The target was a DUF4259 domain-containing protein from Streptosporangiales, possibly a single domain of a larger protein.

Target sequence: MTRTQVDGRSVMGTWGPGPFQSDYAADFVDEVDAASLEAQVELVSSTLHEMARSTGRIPDGAEGVAAAALVAGQCPGGESYATDEGAPKRPLPSFPTELRAVAAAAMTRALDRDSGMGDGWVEAGEAAAWRAEVERIRTLLLQADGAKPHR

Its binding site lay across several helices and adjoining loops, mixing nonpolar surface with charged side chains. Facing it was a 93-residue helical minibinder.

Starting binder sequence: SNSLSKYDYIFFYLLALGGLFFPDYSPEQKEFEKWLDENEDKLYSIKTEEELEEFVDEYFKLIRKLAKELGIEDVDEILASAKKQVFKIFKKN

Folding the sequences together gives this model.
């Protein structure tokens, strides 16, 4: 059986559909852990903004999903992302709440078929689990005040 | 600093807001996305609250039109709350 992930590196170093379960995500988390508090916010924000503005294929999208999970970790119901295996080891500063809509837009880009991010999973169950994870992250981000109706 | 501007935050907030009403990948979603893309330069040129209100009201007019075509209720209350949030973002230093 040959496994191919659209962003290439996920095939060689991906061990699950979760936001921190790939070498790309782990490298991003290491970069976050190594940065100053101000640089952590800038790194997460710029990663999400670039992804949200992208068109077509997203070659390194696992970093954007990890970044969105860190923002969702500060949202009600997403707290486990802050403490998940593979999450940053250092406490993170509070991200601007306005970043949540940017992160949600990045997740919408990940879910678009033209991104290519969903195409690399050999097993349909893992592809579905990955999509469900990204959708959960997006939902948590959109639950913020004023972005999503309560009913 | 590579910080997002208040105009970036408003743009993505309005995009997310439109997405709350309409199915992913629907013609309605494509329509409000196209409007936002075509009017992006105008948003980034806004200097006054009056200009912002006009921009937001035009976008909301489109959202209301699309929602009415689909029989979606309770749009006005959500849009009123969203307008307050957009102005909060705009006034932030």
């Amino acid at each position: 059986m040959t496994r191919t992930q659209v962003d290439g590196r996920s095939v060689m170093g991906t061990w699950g559909p979760g936001p921190f379960q790939s070498d790309y995500a782990a490298d991003f988390v290491d970069e976050v852990d190594a940065a100053s508090l101000e640089a952590q916010v800038e790194l997460v924000s710029s990663t999400l903004h670039e992804m949200a503005r992208s068109t077509g294929r997203i070659p390194d999208g696992a970093e954007g999903v990890a970044a969105a999970a860190l923002v969702a970790g500060q949202c009600p119901g997403g707290e486990s992302y802050a403490t998940d295996e593979g999450a940053p080891k250092r406490p993170l500063p509070s991200f601007p709440t306005e970043l949540r809509a940017v992160a949600a837009a990045a997740m919408t880009r990940a879910l678009d078929r033209d991104s290519g991010m969903g195409d690399g999973w050999v097993e349909a169950g893992e592809a579905a689990a990955w999509r469900a994870e990204v959708e959960r992250i997006r939902t948590l981000l959109l639950q913020a005040d004023g972005a999503k109706p309560h009913r | 600093s590579n910080s997002l501007s208040k105009y970036d935050y408003i743009f993505f907030y309005l995009l997310a807001l439109g997405g709350l009403f309409f199915p992913d990948y629907s013609p309605e979603q494509k329509e409000f996305e196209k409007w936002l893309d075509e009017n992006e330069d105008k948003l980034y040129s806004i200097k006054t609250e009056e200009e912002l209100e006009e921009f937001v009201d035009e976008y909301f007019k489109l959202i209301r039109k699309l929602a009415k075509e689909l029989g979606i209720e309770d749009v006005d209350e959500i849009l009123a709350s969203a307008k307050k949030q957009v102005f909060k973002i705009f006034k932030k230093n």

The binder's first helix lay against target H49, A52, R53, A101, V102 and A105. Salt bridges reached target R53, E98 and R138, and further contacts extended to the target loop from A147 to P149. All structures and outcomes here came from computational prediction, with nothing measured at the bench.

## Mutant 1: positions 9 and 12

The first mutant changed Y to H at position 9 and F to V at position 12, and came out far behind the start in the prediction. Both positions sat in the binder's first helix, where Y9 had rested against target E98 and V102, and F12 had spanned target H49, A52, R53, A101, V102 and A105. The mutant could not be placed reliably. Smaller side chains probably covered this surface poorly, although their separate effects were unresolved.

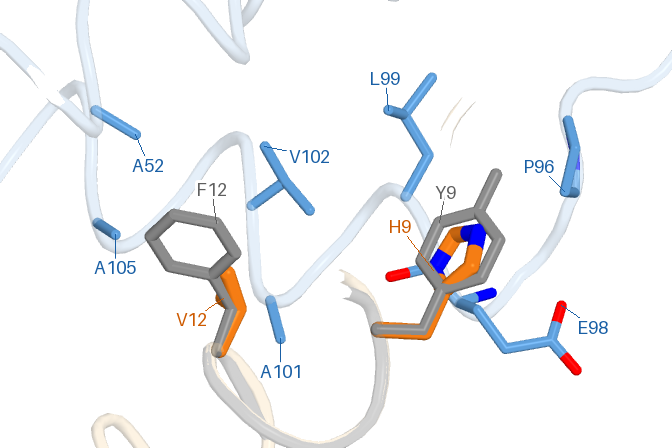
Y to H at position 9 and F to V at position 12, overlaid on the earlier pose near target A52, E98 and V102, with old side chains gray, new ones orange and target residues blue. Each close-up shows one of several predicted models, with close polar atoms joined by dashes; a bond that most other predictions lack is treated as absent in the text.

## Mutant 2: positions 11 and 24

F to Y at position 11, with D to E at position 24, also fell far behind. Binder F11 had leaned on target R53 from the first helix, while loop residue D24 had formed a salt bridge with target R138. One substitution added a hydroxyl and the other lengthened an acid by one carbon. Despite such conservative chemistry, no dependable arrangement emerged, and the cause remained unclear.

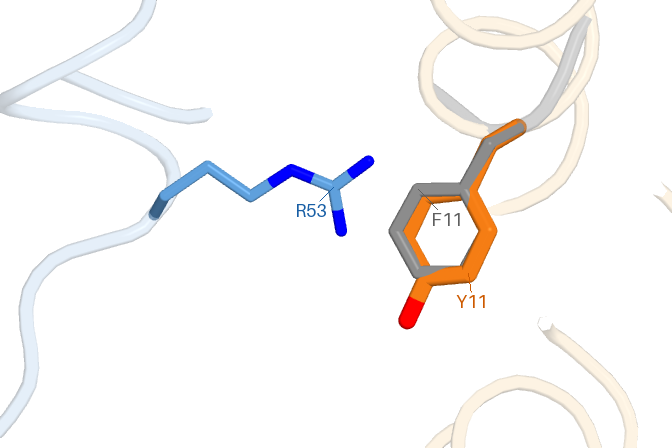
F to Y at position 11, overlaid on the earlier pose beside target R53.

## Mutant 3: positions 4 and 25

Changing L to N at position 4 and Y to L at position 25 left the design far behind the start. In the binder's loops, L4 had contacted target H49 and V102, and Y25 had lain against target D112 while hydrogen bonding to the backbone of target L111. The new placement was uncertain. Asparagine offered less nonpolar surface and leucine had no hydroxyl, so either might have contributed.

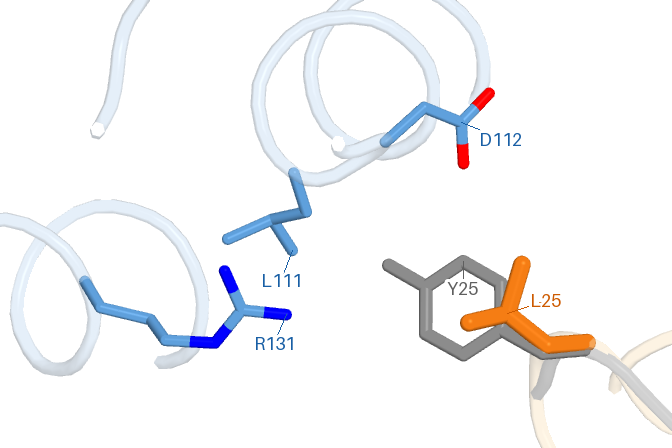
Y to L at position 25, overlaid on the earlier pose near target L111 and D112.

## Mutant 4: positions 9 and 15

The prediction put Y to F at position 9, paired with L to M at position 15, far behind. In the first helix, binder Y9 had covered target E98 and V102, whereas L15 had only grazed target A105. No trustworthy complex resulted. The tyrosine hydroxyl may have suited this partly polar spot, but the more flexible methionine could also have been responsible.

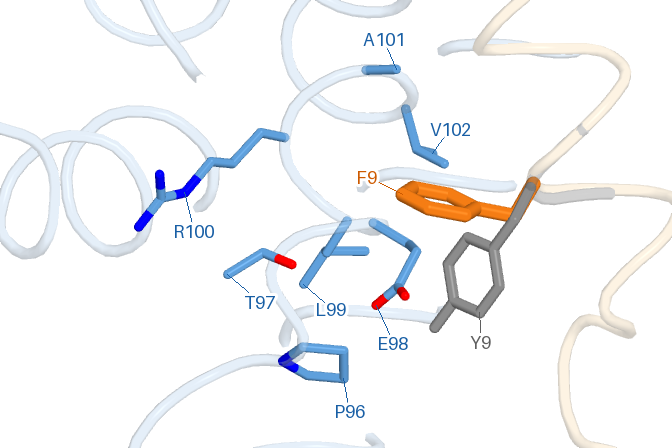
Y to F at position 9, overlaid on the earlier pose near target E98 and V102.

## Mutant 5: positions 20 and 92

With L to R at position 20 and K to I at position 92, the binder came out far behind the start. Its first-helix L20 had touched target A147 and K148, and its fourth-helix K92 had paired with the negative charge of target E98. Isoleucine could not supply that salt bridge, a plausible cost, but the modelled complex was too uncertain to show what either new side chain did.

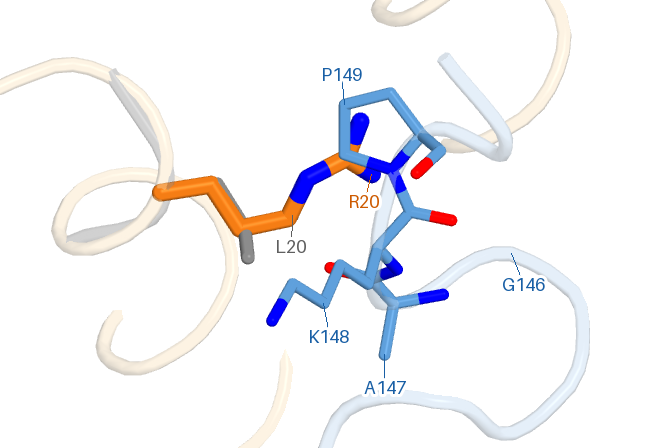
L to R at position 20, overlaid on the earlier pose near target A147 and K148.

## Mutant 6: positions 4 and 92

L to H at position 4 and K to H at position 92 together finished far behind, without a reliable position on the target. Histidine was more polar than the leucine that had met target H49 and V102. Being shorter than lysine and mostly uncharged at neutral pH, it was probably also a poorer partner for target E98. Neither explanation was tested alone.

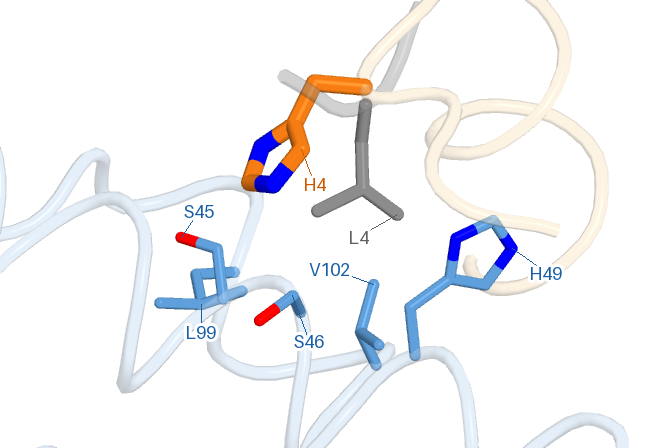
L to H at position 4, overlaid on the earlier pose near target H49 and V102.

## Mutant 7: positions 20 and 21

L to R at position 20 and F to I at position 21 came out ahead in the prediction, and this mutant became the current lead. Where binder L20 had met target A147 and K148, R20 lay against target L142 and D145. Its long, positively tipped side chain plausibly suited a leucine beside an acid. Binder A16 also gained contact with target A101, while binder Y25 lost its contacts with target L111 and D112.

Position 21 had no consistent target contact before or after, though an indirect contribution remained possible. Since mutant 5 carried the same arginine, suspicion for that earlier setback shifted toward the loss of binder K92.

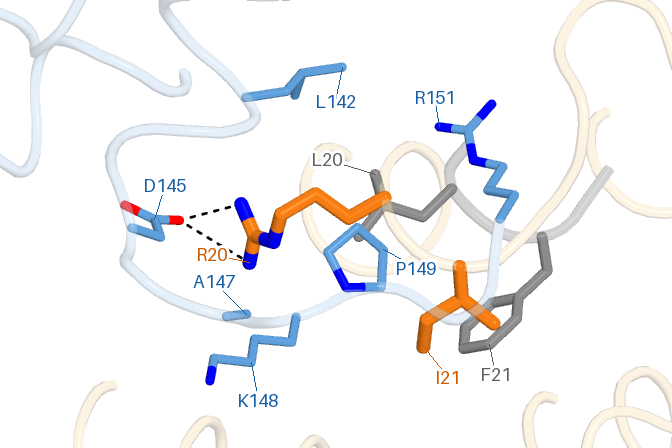
L to R at position 20 and F to I at position 21, with target L142, D145, A147 and K148.

## Mutant 8: positions 40 and 85

Substituting E to M at position 40 and Q to R at position 85 put the design far behind the current lead. From the binder's second helix, E40 had formed a salt bridge with target R53, while Q85 in the fourth had merely brushed target E98. No clear binding mode remained. Removing the acid was a plausible cause, though the bulkier arginine might also have interfered.

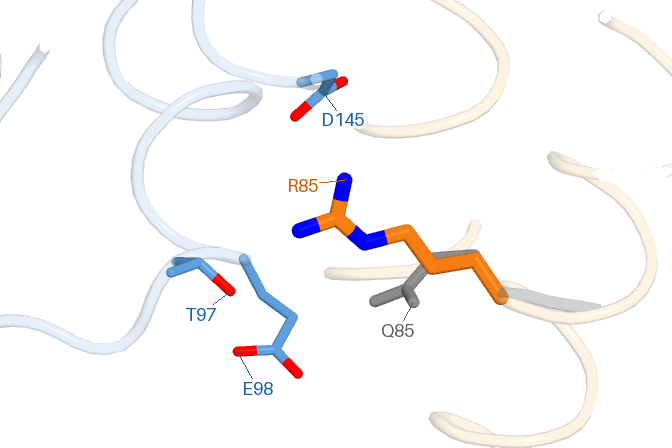
Q to R at position 85, overlaid on the earlier pose near target T97, E98 and D145.

## Mutant 9: positions 26, 32 and 85

This mutant combined S to P at position 26, F to L at position 32 and Q to N at position 85, and came out ahead. All three substitutions were carried forward. Positions 26 and 32, in the second helix, made no lasting target contact in either form, and N85 gave up glutamine's faint touch on target E98.

The gains appeared elsewhere. Binder R20 hydrogen bonded to the backbone of target L142, binder Q29 hydrogen bonded to target R138, and binder K30 formed a salt bridge with target D112. The bridge between binder D24 and target R138 disappeared. The second helix may have settled differently, but no single substitution could be credited.

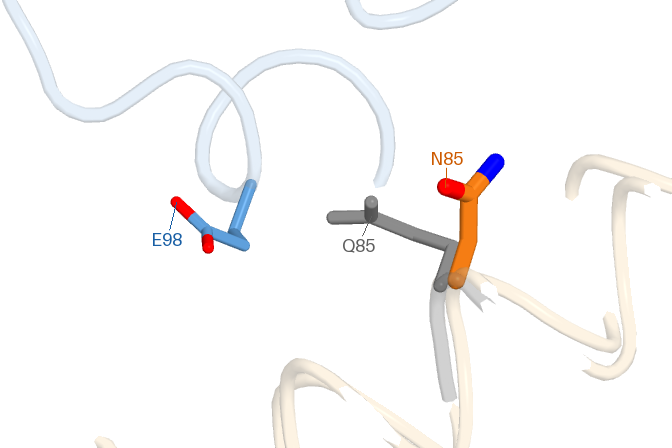
Q to N at position 85, beside target E98.

## Mutant 10: positions 13 and 20

Y to L at position 13 with R to K at position 20 moved ahead in the prediction, and both entered the current lead. By this stage, binder Y13 only skimmed target A101, as did its replacement. K20 kept the contact with target L142 and traded arginine's backbone hydrogen bond for a salt bridge with target D145. Binder L4 additionally reached target S45. The new charge pair offered a reasonable explanation, although the smaller residue at position 13 may have helped.

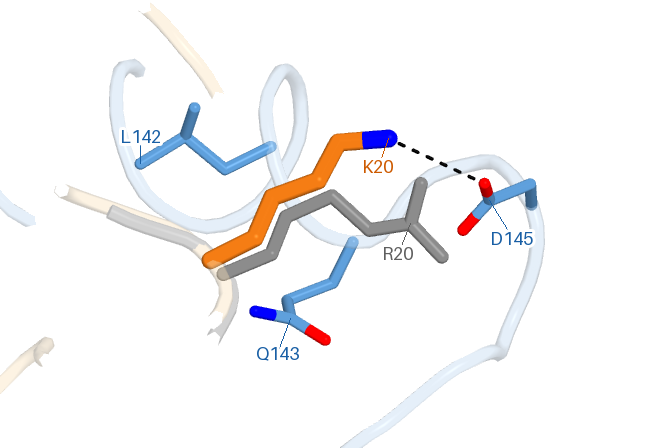
R to K at position 20, with target L142, Q143 and D145.

## Mutant 11: positions 8 and 70

After D to S at position 8 and L to I at position 70, the design trailed far behind the current lead. Binder D8, in the first helix, had rested on target H49 and formed a salt bridge with target R53. Binder L70, in the third, had no regular target contact. The mutant's placement was unresolved, perhaps because serine lacked the charge, although isoleucine might have disturbed the binder's own packing.

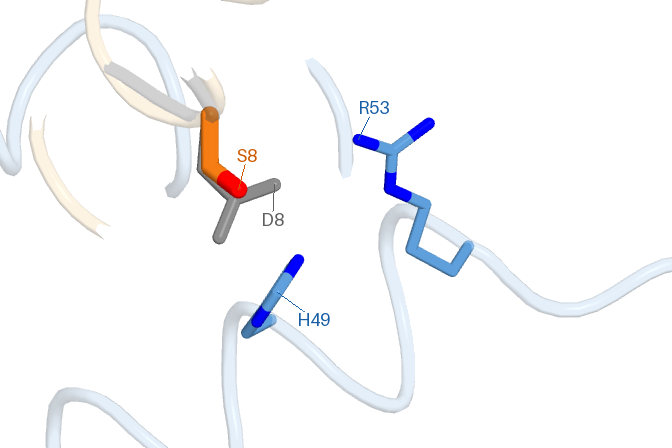
D to S at position 8, overlaid on the earlier pose near target H49 and R53.

## Mutant 12: positions 3, 30 and 73

S to F at position 3, K to N at position 30 and E to Q at position 73 came out far behind. Binder S3 had hydrogen bonded to target E42, K30 had paired with target D112, and loop residue E73 had lightly touched target P149 and H150. Phenylalanine could not make that hydrogen bond, nor asparagine that salt bridge. Either loss could have mattered, and there was no credible new complex to inspect.

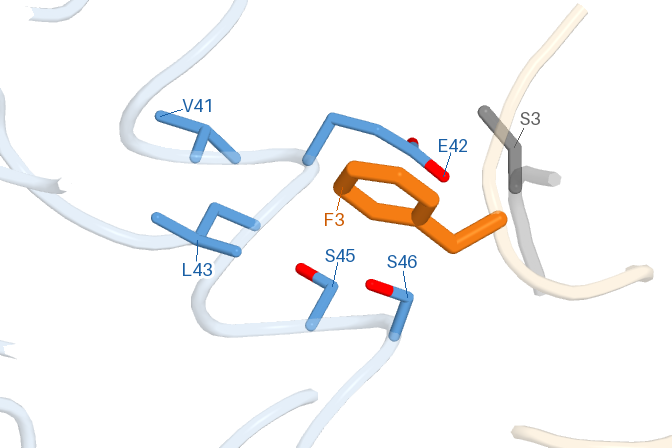
S to F at position 3, overlaid on the earlier pose near target E42, S45 and S46.

## Mutant 13: positions 8, 9 and 25

The combination of D to Q at position 8, Y to R at position 9 and Y to E at position 25 landed far behind, with no well-defined interface. It neutralized a partner of target R53 and removed the ring lying on target E98 and V102. Binder Y25 no longer contacted the target consistently, which made the two first-helix substitutions the likelier causes.

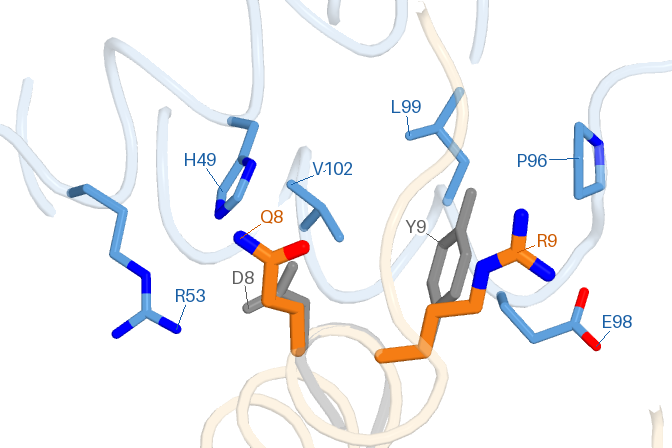
D to Q at position 8 and Y to R at position 9, overlaid on the earlier pose near target H49, R53, E98 and V102.

## Mutant 14: positions 20 and 40

Changing K to M at position 20 and E to D at position 40 left the mutant behind the current lead. Binder M20 still lay against target L142 but had no charge for target D145. Binder D40 kept its charge yet, being shorter, scarcely reached target R53. Both salt bridges were lost, suggesting that charge and reach each mattered, though their costs could not be separated.

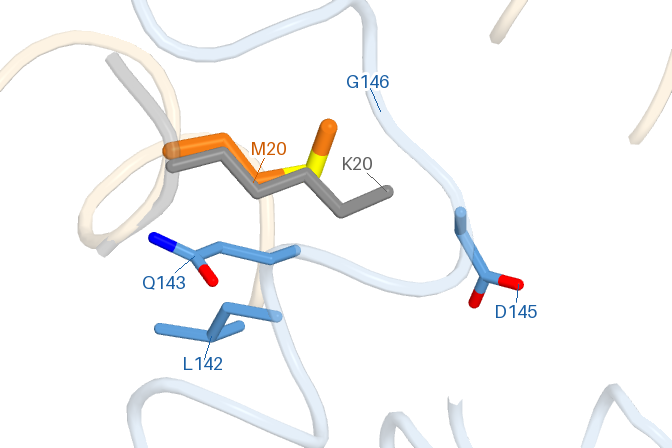
K to M at position 20, with target L142 and D145.

## Mutant 15: positions 4, 20 and 78

The prediction placed L to P at position 4, K to T at position 20 and I to L at position 78 far behind. Binder L4 had covered target S45, H49 and V102, K20 had engaged target L142 and D145, and fourth-helix I78 had nestled against target A147, K148 and P149. No convincing arrangement survived. Proline's constrained backbone, threonine's short neutral side chain or leucine's different branching could each have contributed.

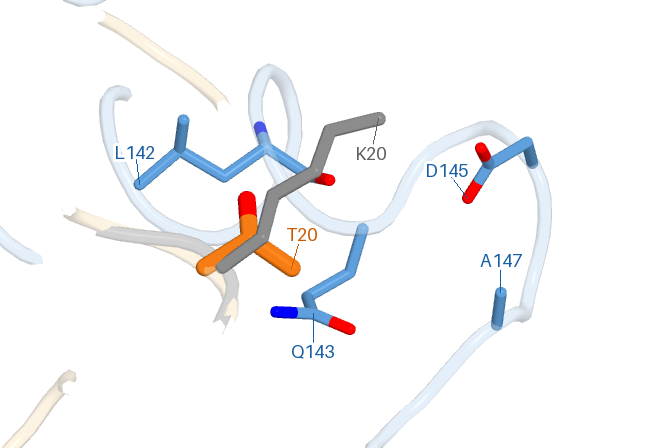
K to T at position 20, overlaid on the earlier pose near target L142 and D145.

## Mutant 16: positions 12 and 72

F to Y at position 12, together with I to R at position 72, came out far behind. Binder Y12 retained the phenylalanine's contacts except that with target R53. Binder F11 also lost that arginine, and binder D8 lost both its salt bridge to it and its contact with target H49. In the binder's loop, R72 gave up isoleucine's contact with target P149. The added hydroxyl may have disrupted the cluster around target R53, but its effect was not isolated.

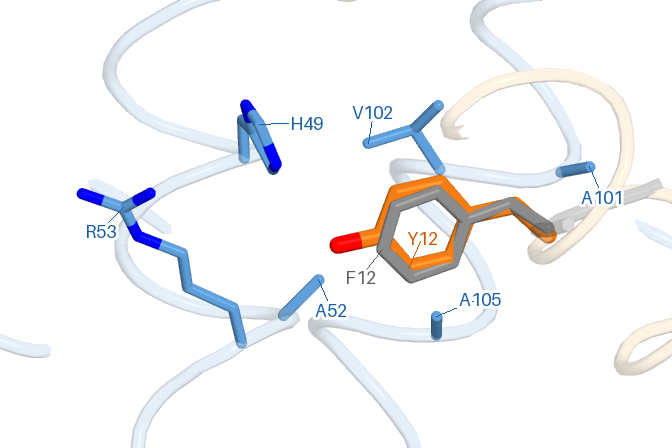
F to Y at position 12, among target H49, A52, R53, A101, V102 and A105.

## Mutant 17: positions 2 and 3

N to K at position 2 and S to I at position 3 came out about level with the current lead, and neither was kept. Binder position 2 exchanged a glancing contact with target E42 for one with target S46. Binder I3 only brushed target E42, where serine had made a hydrogen bond. That bond therefore seemed dispensable, at least alongside the new lysine.

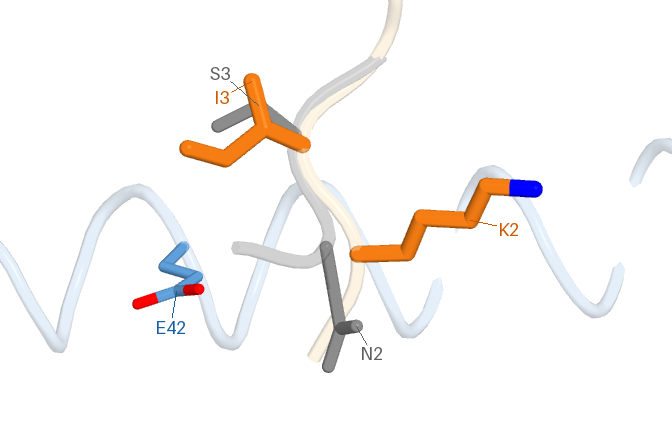
N to K at position 2 and S to I at position 3, beside target E42.

## The final design and what the target favored

Mutant 10 was the best overall, far ahead of the start in the prediction. It carried Y to L at position 13, L to K at position 20, F to I at position 21, S to P at position 26, F to L at position 32 and Q to N at position 85. Its interface was modelled with confidence.

Final binder sequence: SNSLSKYDYIFFLLLALGGKIFPDYPPEQKELEKWLDENEDKLYSIKTEEELEEFVDEYFKLIRKLAKELGIEDVDEILASAKKNVFKIFKKN

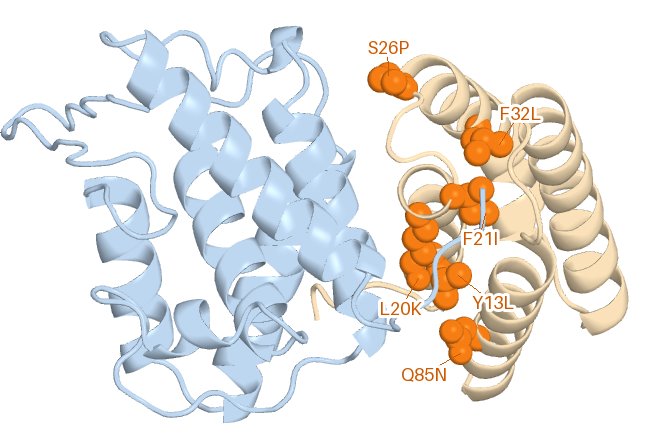
The final complex, with the target pale blue, the binder pale orange and side chains differing from the start as orange spheres.

The predictions favored a nonpolar and aromatic center. Binder F12 covered the patch around target A52, V102 and A105, flanked by binder L4, Y9, F11 and A16. Further out, binder I72 and I78 met the loop around target P149, and binder I89 lay against target E98.

Around that center, they favored complementary charges with enough reach: binder D8 and E40 for target R53, and lysines at binder positions 20, 30 and 92 for target D145, D112 and E98, respectively. Binder Y44 and Q29 added hydrogen bonds to target R53 and R138.

Because substitutions always came in groups, the cautions remained inferences. The predictions argued against shrinking or adding polarity to the central nonpolar side chains, against assuming that F and Y were interchangeable, and against neutralizing or shortening the charged partners, especially those gathered around target R53.